# Fitting a minibinder to an anti-sigma factor antagonist

A cysteine at the start of a helix marks our site on a Streptomyces anti-sigma factor antagonist. Leucines and isoleucines form an oily surface beside it, with a few polar and charged side chains nearby.

Target sequence: MRRDEYVDDGPPELVPASRPHYERPSLRVHTRAGVTVAELHGEIDIQAVQALRPRLDTLTGDGVGALAVDLRPIRFLDCSGLALLVRAHRRVTERGGSWGLVCDHPLTLRILRITALTTVLGPAPTLEQALPAVRLPNGSGPAGE

Starting minibinder, 64 residues: SDQEKINKSIEILAKLQGVTPEEYRRKSIHIIIGRIVIFKFRNTTVQVTFNKKGEVVQVFRFER

Folding the sequences together gives this model.
Amino acid sequence: MRRDEYVDDGPPELVPASRPHYERPSLRVHTRAGVTVAELHGEIDIQAVQALRPRLDTLTGDGVGALAVDLRPIRFLDCSGLALLVRAHRRVTERGGSWGLVCDHPLTLRILRITALTTVLGPAPTLEQALPAVRLPNGSGPAGE
Amino acid sequence: SDQEKINKSIEILAKLQGVTPEEYRRKSIHIIIGRIVIFKFRNTTVQVTFNKKGEVVQVFRFER
């Protein structure tokens, strides 16, 4: 590290200004109808997965009841992103939780089809259609609806 | 070009599968996303990623 050696902004080519439409990956969490909803944003590639997997592991840990992953805000998702989803799905279902996936992104739906993951991950076009039946851990199942 | 990415990918992936490039091309389907090509062949799915120079920088085998 140098100054001019200590200039905080590195050379321009380190972060090319020619990428004005680049969207950094992120995960935003909210609750709806008793379901934890994890919204994925941006380009979900191998770098994104490295940042996102610990957060999804936390959301899919012990005590997970119901999780929906919402892909509507993504720019795209590649095979490393698929592996992230399969991992999250497995963690939820192994713990007796309920899984939902929201996706209306045509390219991502095509990737799910060719990888034979459509039935496993169960994409639905809206959050309401993707919300799993709420079954609480040790609970009586959905009641009062 | 997209065709160059497809051709380079098939050469690599056919060898990894132990089949000819012709058989791989005939029996696979693919999706191209910019510099990424995703192939399905039999029960395997593999992603090949290219840099701006057209060189392969990643081969990712998807495991279900």

Every structure and binding effect described here is predicted by computation, and none has been measured.

The binder meets the target with a four-stranded sheet. Its first strand lies against target L107, R110, I111 and I114, while its fourth covers the helix bearing that cysteine, C79. Each mutant is made from and compared with the current lead, the best design so far.

## 1. I33V+T45K

I33V+T45K is predicted to impair binding severely. In the starting design, binder I33 rests on target L107 and binder T45 on target T115, but the mutant finds no reliable placement. Either the shorter valine or the charged lysine could be responsible.

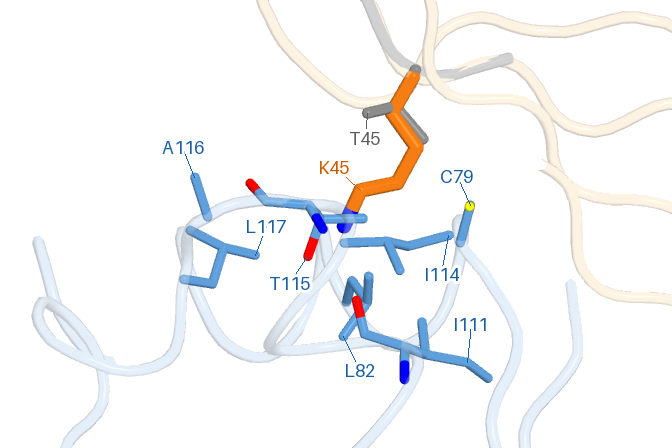
T45K laid onto the earlier pose, with the old side chain gray, the new one orange, and target residues including C79, T115 and L117 blue. The close-ups each come from a single predicted structure, whose polar contacts are dashed; the text follows the consensus of the predictions, so the two can differ.

## 2. I29R

With I29R, predicted binding is far weaker. Binder I29, on the first strand, lies against target I114, and arginine leaves no convincing complex. A charged group is probably a poor substitute in this contact between two hydrocarbon side chains.

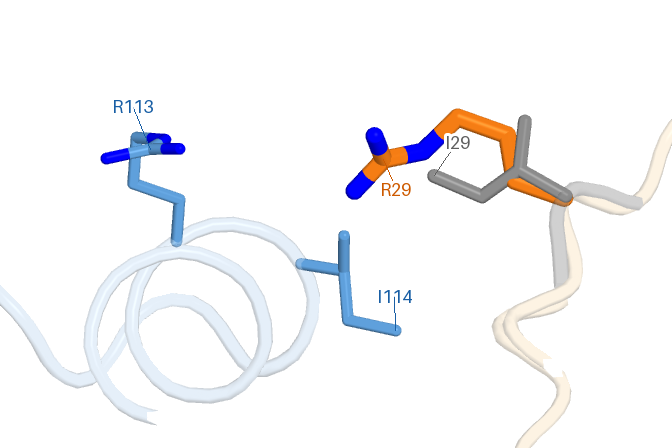
I29R laid onto the earlier pose, beside target R113 and I114.

## 3. I31D+Q58V

I31D+Q58V is much less likely to bind, by the model. Binder I31 nestles among target R110, I111 and I114, whereas binder Q58 only grazes target I46. The mutant has no dependable pose. Burying aspartate's charge is the likelier cause, though the two mutations are not separated.

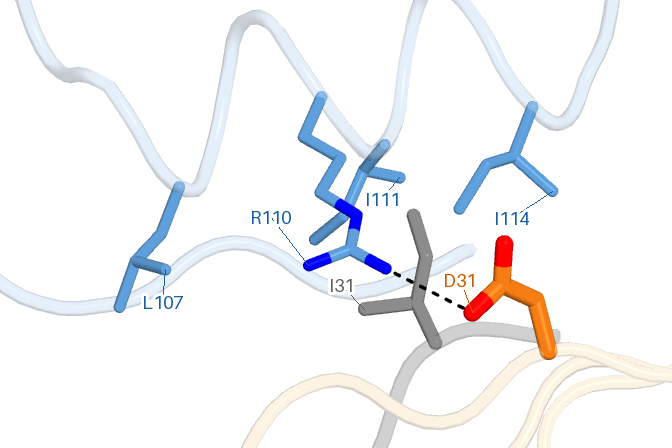
I31D with target L107, R110, I111 and I114.

## 4. F60M

F60M is predicted to be highly damaging. The binder's fourth-strand F60 covers target C79 and S80, and with methionine the docking becomes uncertain. Both side chains are hydrophobic, which suggests that the ring's flat, rigid shape matters.

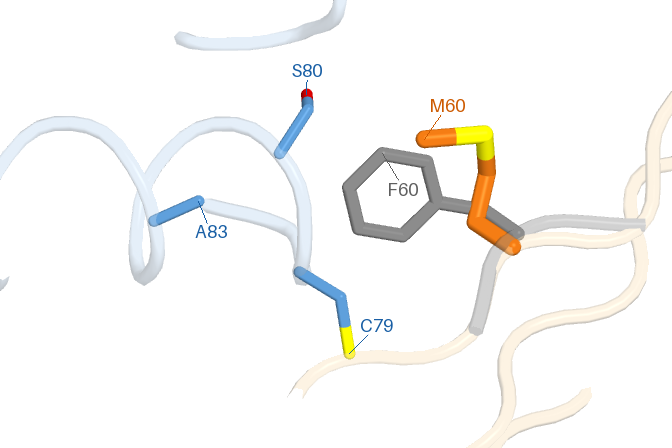
F60M laid onto the earlier pose, near target C79, S80 and A83.

## 5. H30E+T45H

Predicted binding is much weaker for H30E+T45H. In the current lead, the backbone of H30 hydrogen-bonds to target R110, and T45 touches target T115. A backbone bond need not depend on the side chain, and with no trustworthy mutant pose, the contacts cannot say which mutation does the harm.

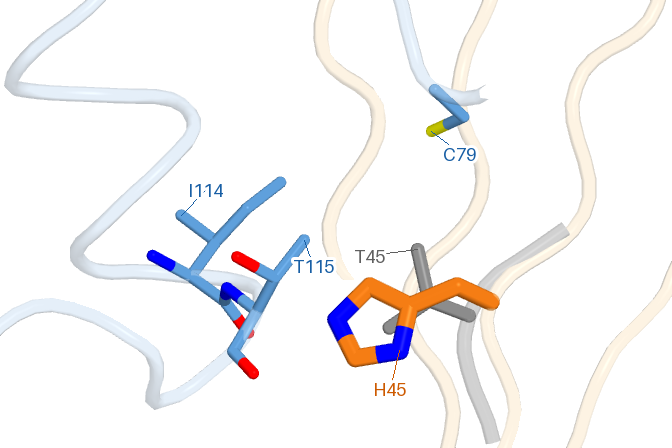
T45H laid onto the earlier pose, near target C79, I114 and T115.

## 6. F62R

F62R makes the design far less likely to bind, by the model. Binder F62, on the fourth strand, sits among target C79, L82, A83 and L117. Arginine yields no clear bound arrangement, plausibly because this nonpolar patch cannot compensate for stripping water from a charge.

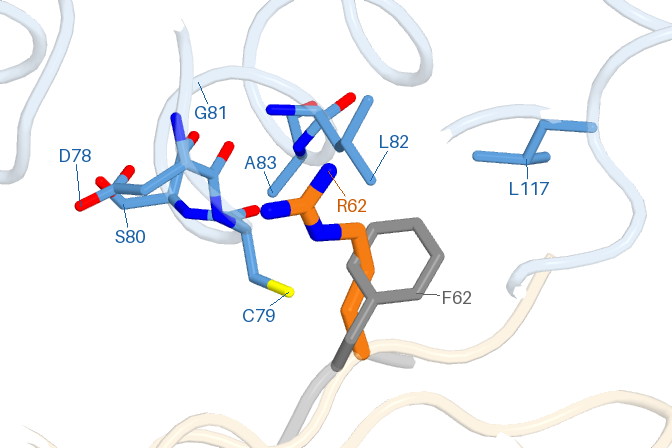
F62R laid onto the earlier pose, with target residues including C79, L82, A83 and L117.

## 7. I31E+F60L

I31E+F60L is predicted to impair binding greatly. Glutamate brings a charge to the position facing target I111 and I114, while leucine removes the ring over target C79 and S80. No credible complex emerges, and either change could account for that.

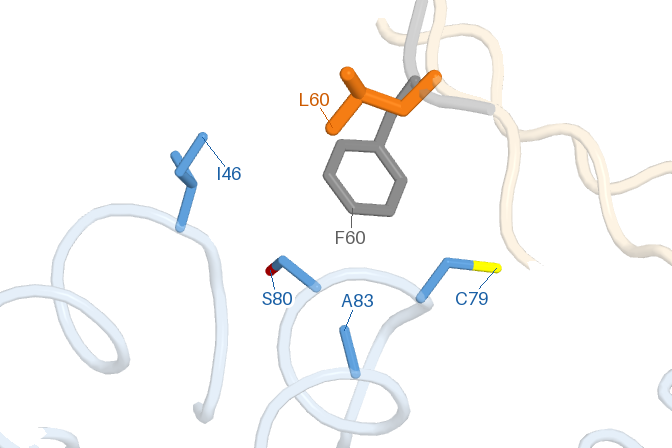
F60L laid onto the earlier pose, beside target I46, C79, S80 and A83.

## 8. R64V

R64V is predicted to improve binding and becomes the current lead. The arginine at the binder's end touches target L117 and hydrogen-bonds to the backbone of target A116. Valine instead meets target V86 as the pose shifts. A compact nonpolar contact, or the new seating, seems to outweigh the lost bond.

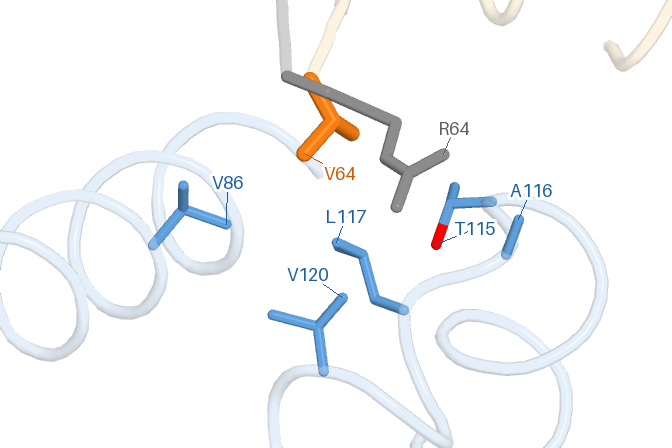
R64V with target residues including V86, A116 and L117.

## 9. I33Y+F60N

With I33Y+F60N, predicted binding is weaker. Tyrosine keeps the contacts with target F76 and L107 that I33 makes in the current lead. Asparagine gives up target C79 and only brushes target I46, so losing the binder's F60 ring is the more likely cause.

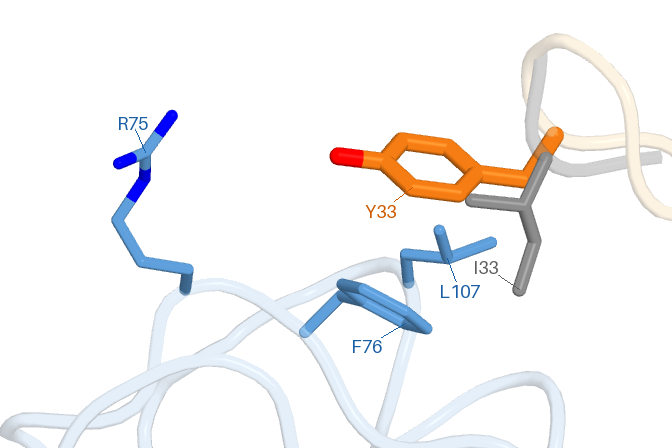
I33Y near target R75, F76 and L107, with the old binder laid onto the new pose.

## 10. I31E+I38W

I31E+I38W is predicted to be severely damaging. Binder I31 now touches target L107, R110, I111 and I114, and binder I38, on the second strand, bridges target C79 and I111. The mutant cannot be placed reliably, perhaps owing to glutamate's charge, tryptophan's bulk or both.

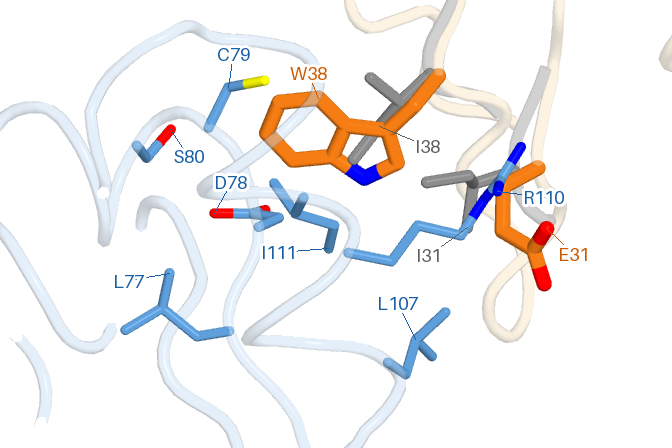
I31E+I38W laid onto the earlier pose, with target residues including C79, L107, R110 and I111.

## 11. I31V+F60H

I31V+F60H is less likely to bind, by the model. Valine keeps isoleucine's partners, and a shifted pose brings binder I33 against target I111. Histidine, however, loses target C79 and finds no lasting replacement, hinting that a polar ring cannot stand in for phenylalanine.

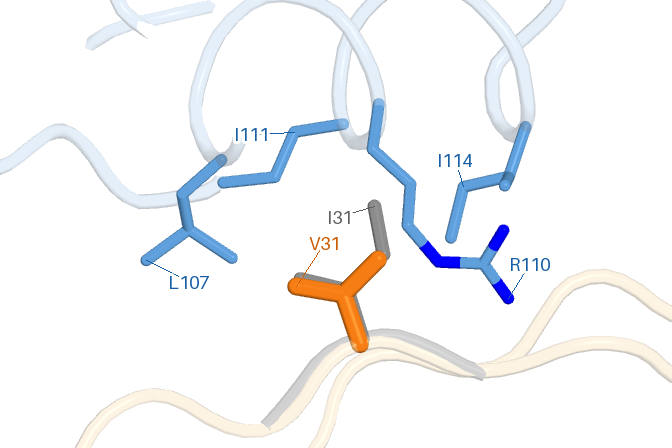
I31V among target L107, R110, I111 and I114, with the old binder laid onto the new pose.

## 12. K40R

K40R is predicted to be advantageous and joins R64V in the current lead. This second-strand residue switches its hydrogen bond from the backbone of target I114 to that of T115. As the pose shifts, binder I33 gains target I111, and binder F60 gains target I46 and A83. Arginine's longer reach may let the sheet settle more snugly.

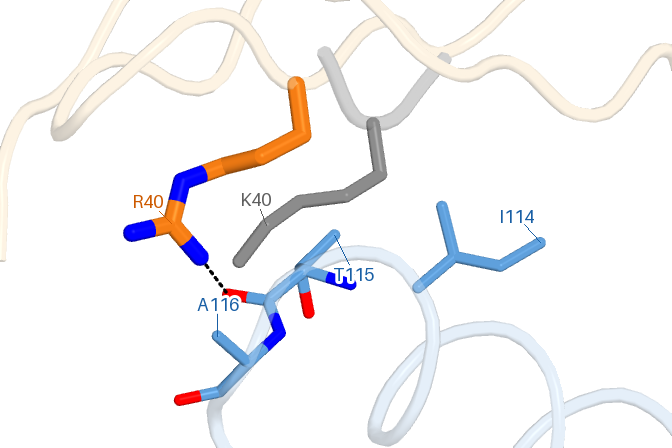
K40R beside target I114, T115 and A116.

## 13. I12L

I12L is predicted to be tolerated, with no clear gain, and is not kept. Neither side chain at this position in the binder's helix makes a sustained target contact. Binder R40 trades its bond to target T115 for contact with target A116, apparently at little cost.

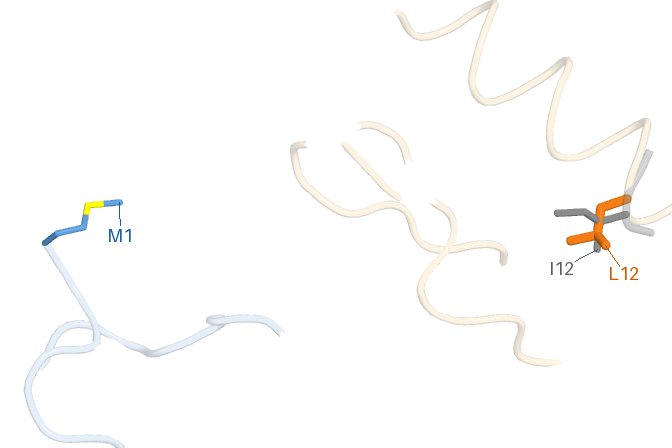
I12L with target M1.

## 14. F62I

F62I leaves predicted binding about the same, so the current lead stands. In a shifted pose, isoleucine keeps target L82 and A83 but loses C79 and L117, and binder R40 loses its bond to target T115. Set beside F62R, this suggests that nonpolar character matters more here than a ring.

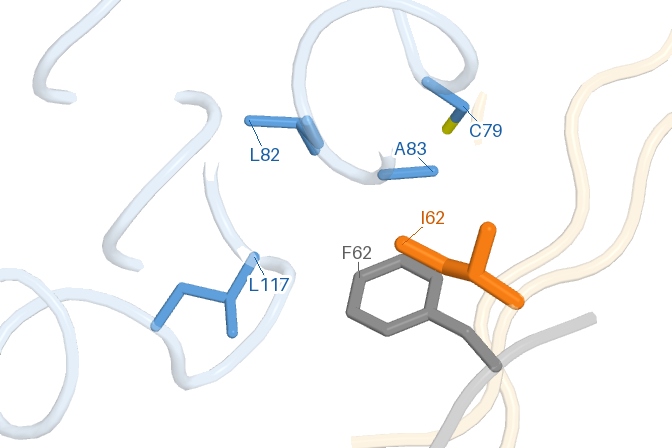
F62I with target C79, L82, A83 and L117.

## 15. I31F

I31F is predicted to impair binding. In the current lead, I31 touches target R110 and I114, and phenylalanine adds target L107 and I111. Yet the pose moves and binder R40 loses its bond to target T115. The ring may be too bulky, since that bond is also lost in tolerated mutants.

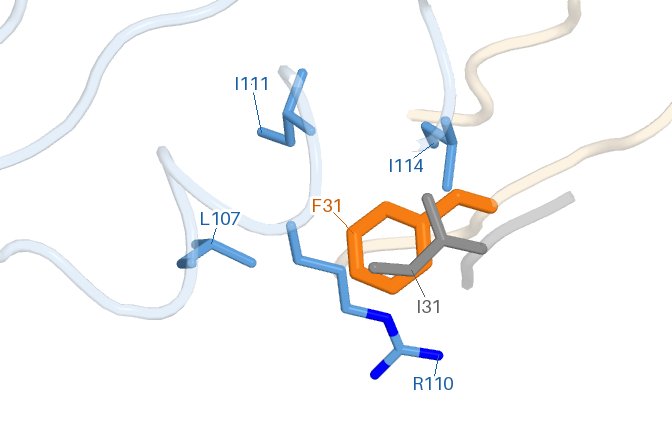
I31F among target L107, R110, I111 and I114.

## 16. N51Y

Predicted binding is far weaker with N51Y. Binder N51 sits in a loop with no regular target partner. Tyrosine reaches target P11 and P12, outside the main site, while the pose shifts and binder F60 loses target S80. The new contact may draw the binder out of a better fit.

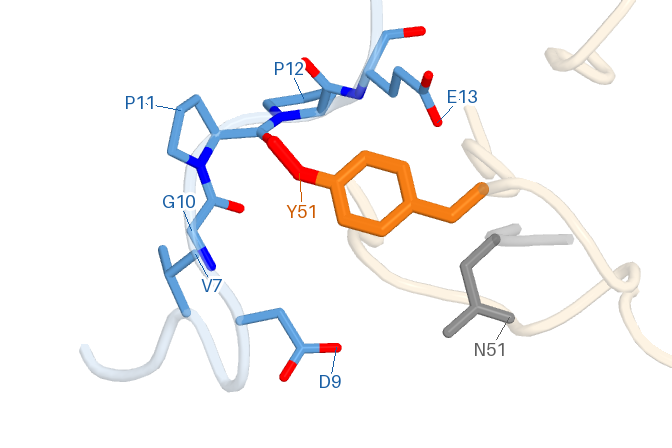
N51Y near target residues including P11 and P12.

## 17. T45I

T45I is predicted to improve binding greatly and enters the current lead. On the third strand, threonine touches only target T115, whereas isoleucine also reaches C79 and L117. Both side chains branch near the backbone and suit strands, but replacing the hydroxyl with hydrocarbon probably fills this oily patch better.

The pose adjusts too. Binder F62 exchanges target L117 for V86, binder I38 leaves target C79, and binder Q47 loses its hydrogen bond to target D78.

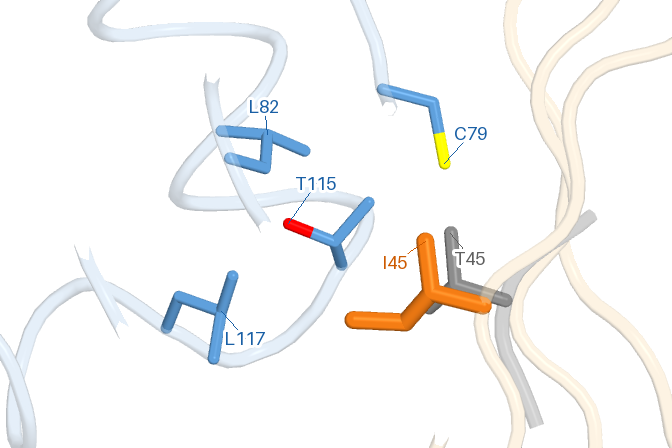
T45I with target C79, L82, T115 and L117.

## 18. Q17S+V46A

Q17S+V46A is more likely to bind, by the model, and both mutations are kept. Before and after, binder position 17, in the helix, has no persistent target contact, and position 46, on the third strand, only skims target C79. A shifted pose brings binder I31 back against target I111, but the mutated residues' own contacts do not explain the gain.

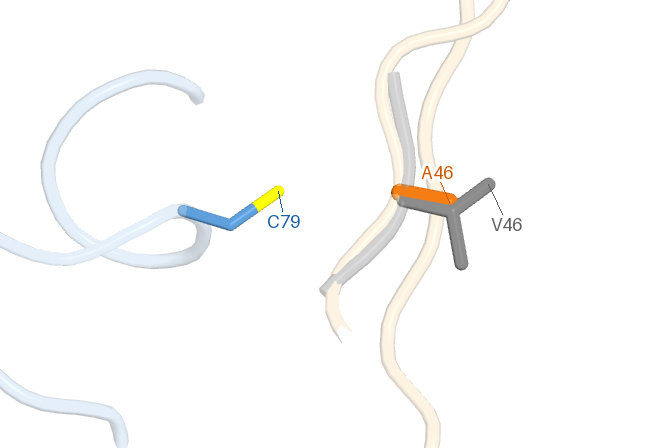
V46A beside target C79.

## What this target wants

The best design overall carries Q17S+K40R+T45I+V46A+R64V. Its interface is confidently modelled, and its predicted binding is far stronger than the starting design's.

Final sequence: SDQEKINKSIEILAKLSGVTPEEYRRKSIHIIIGRIVIFRFRNTIAQVTFNKKGEVVQVFRFEV

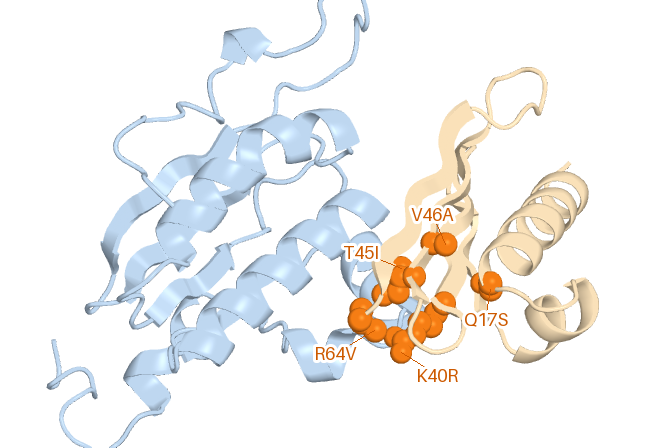
The final complex, with the target pale blue, the binder pale orange and side chains that differ from the start as orange spheres.

The predictions favor a largely hydrophobic sheet face around target C79. At binder position 45 they prefer isoleucine, spanning target C79, T115 and L117. At binder 60 they prefer phenylalanine, covering target I46, C79, S80 and A83. Binder 62 accepts phenylalanine or isoleucine against target L82 and A83, and valine at binder 64 suits target V86.

Binder isoleucines 29, 31, 33, 36 and 38 cover the surface formed by target F76, L107, R110, I111 and I114. The favored polar contacts reach the target's backbone, from binder R40 to T115 and from binder Q47 to C79.

The predictions argue against arginine at binder 29 or 62, phenylalanine at 31, tyrosine at 51 and replacing F60. Acidic residues at binder 31 and lysine or histidine at 45 also look unfavorable, though these appear only alongside other mutations. Extra contacts alone are not enough: the model tends to favor side chains whose size and polarity match the patch they face.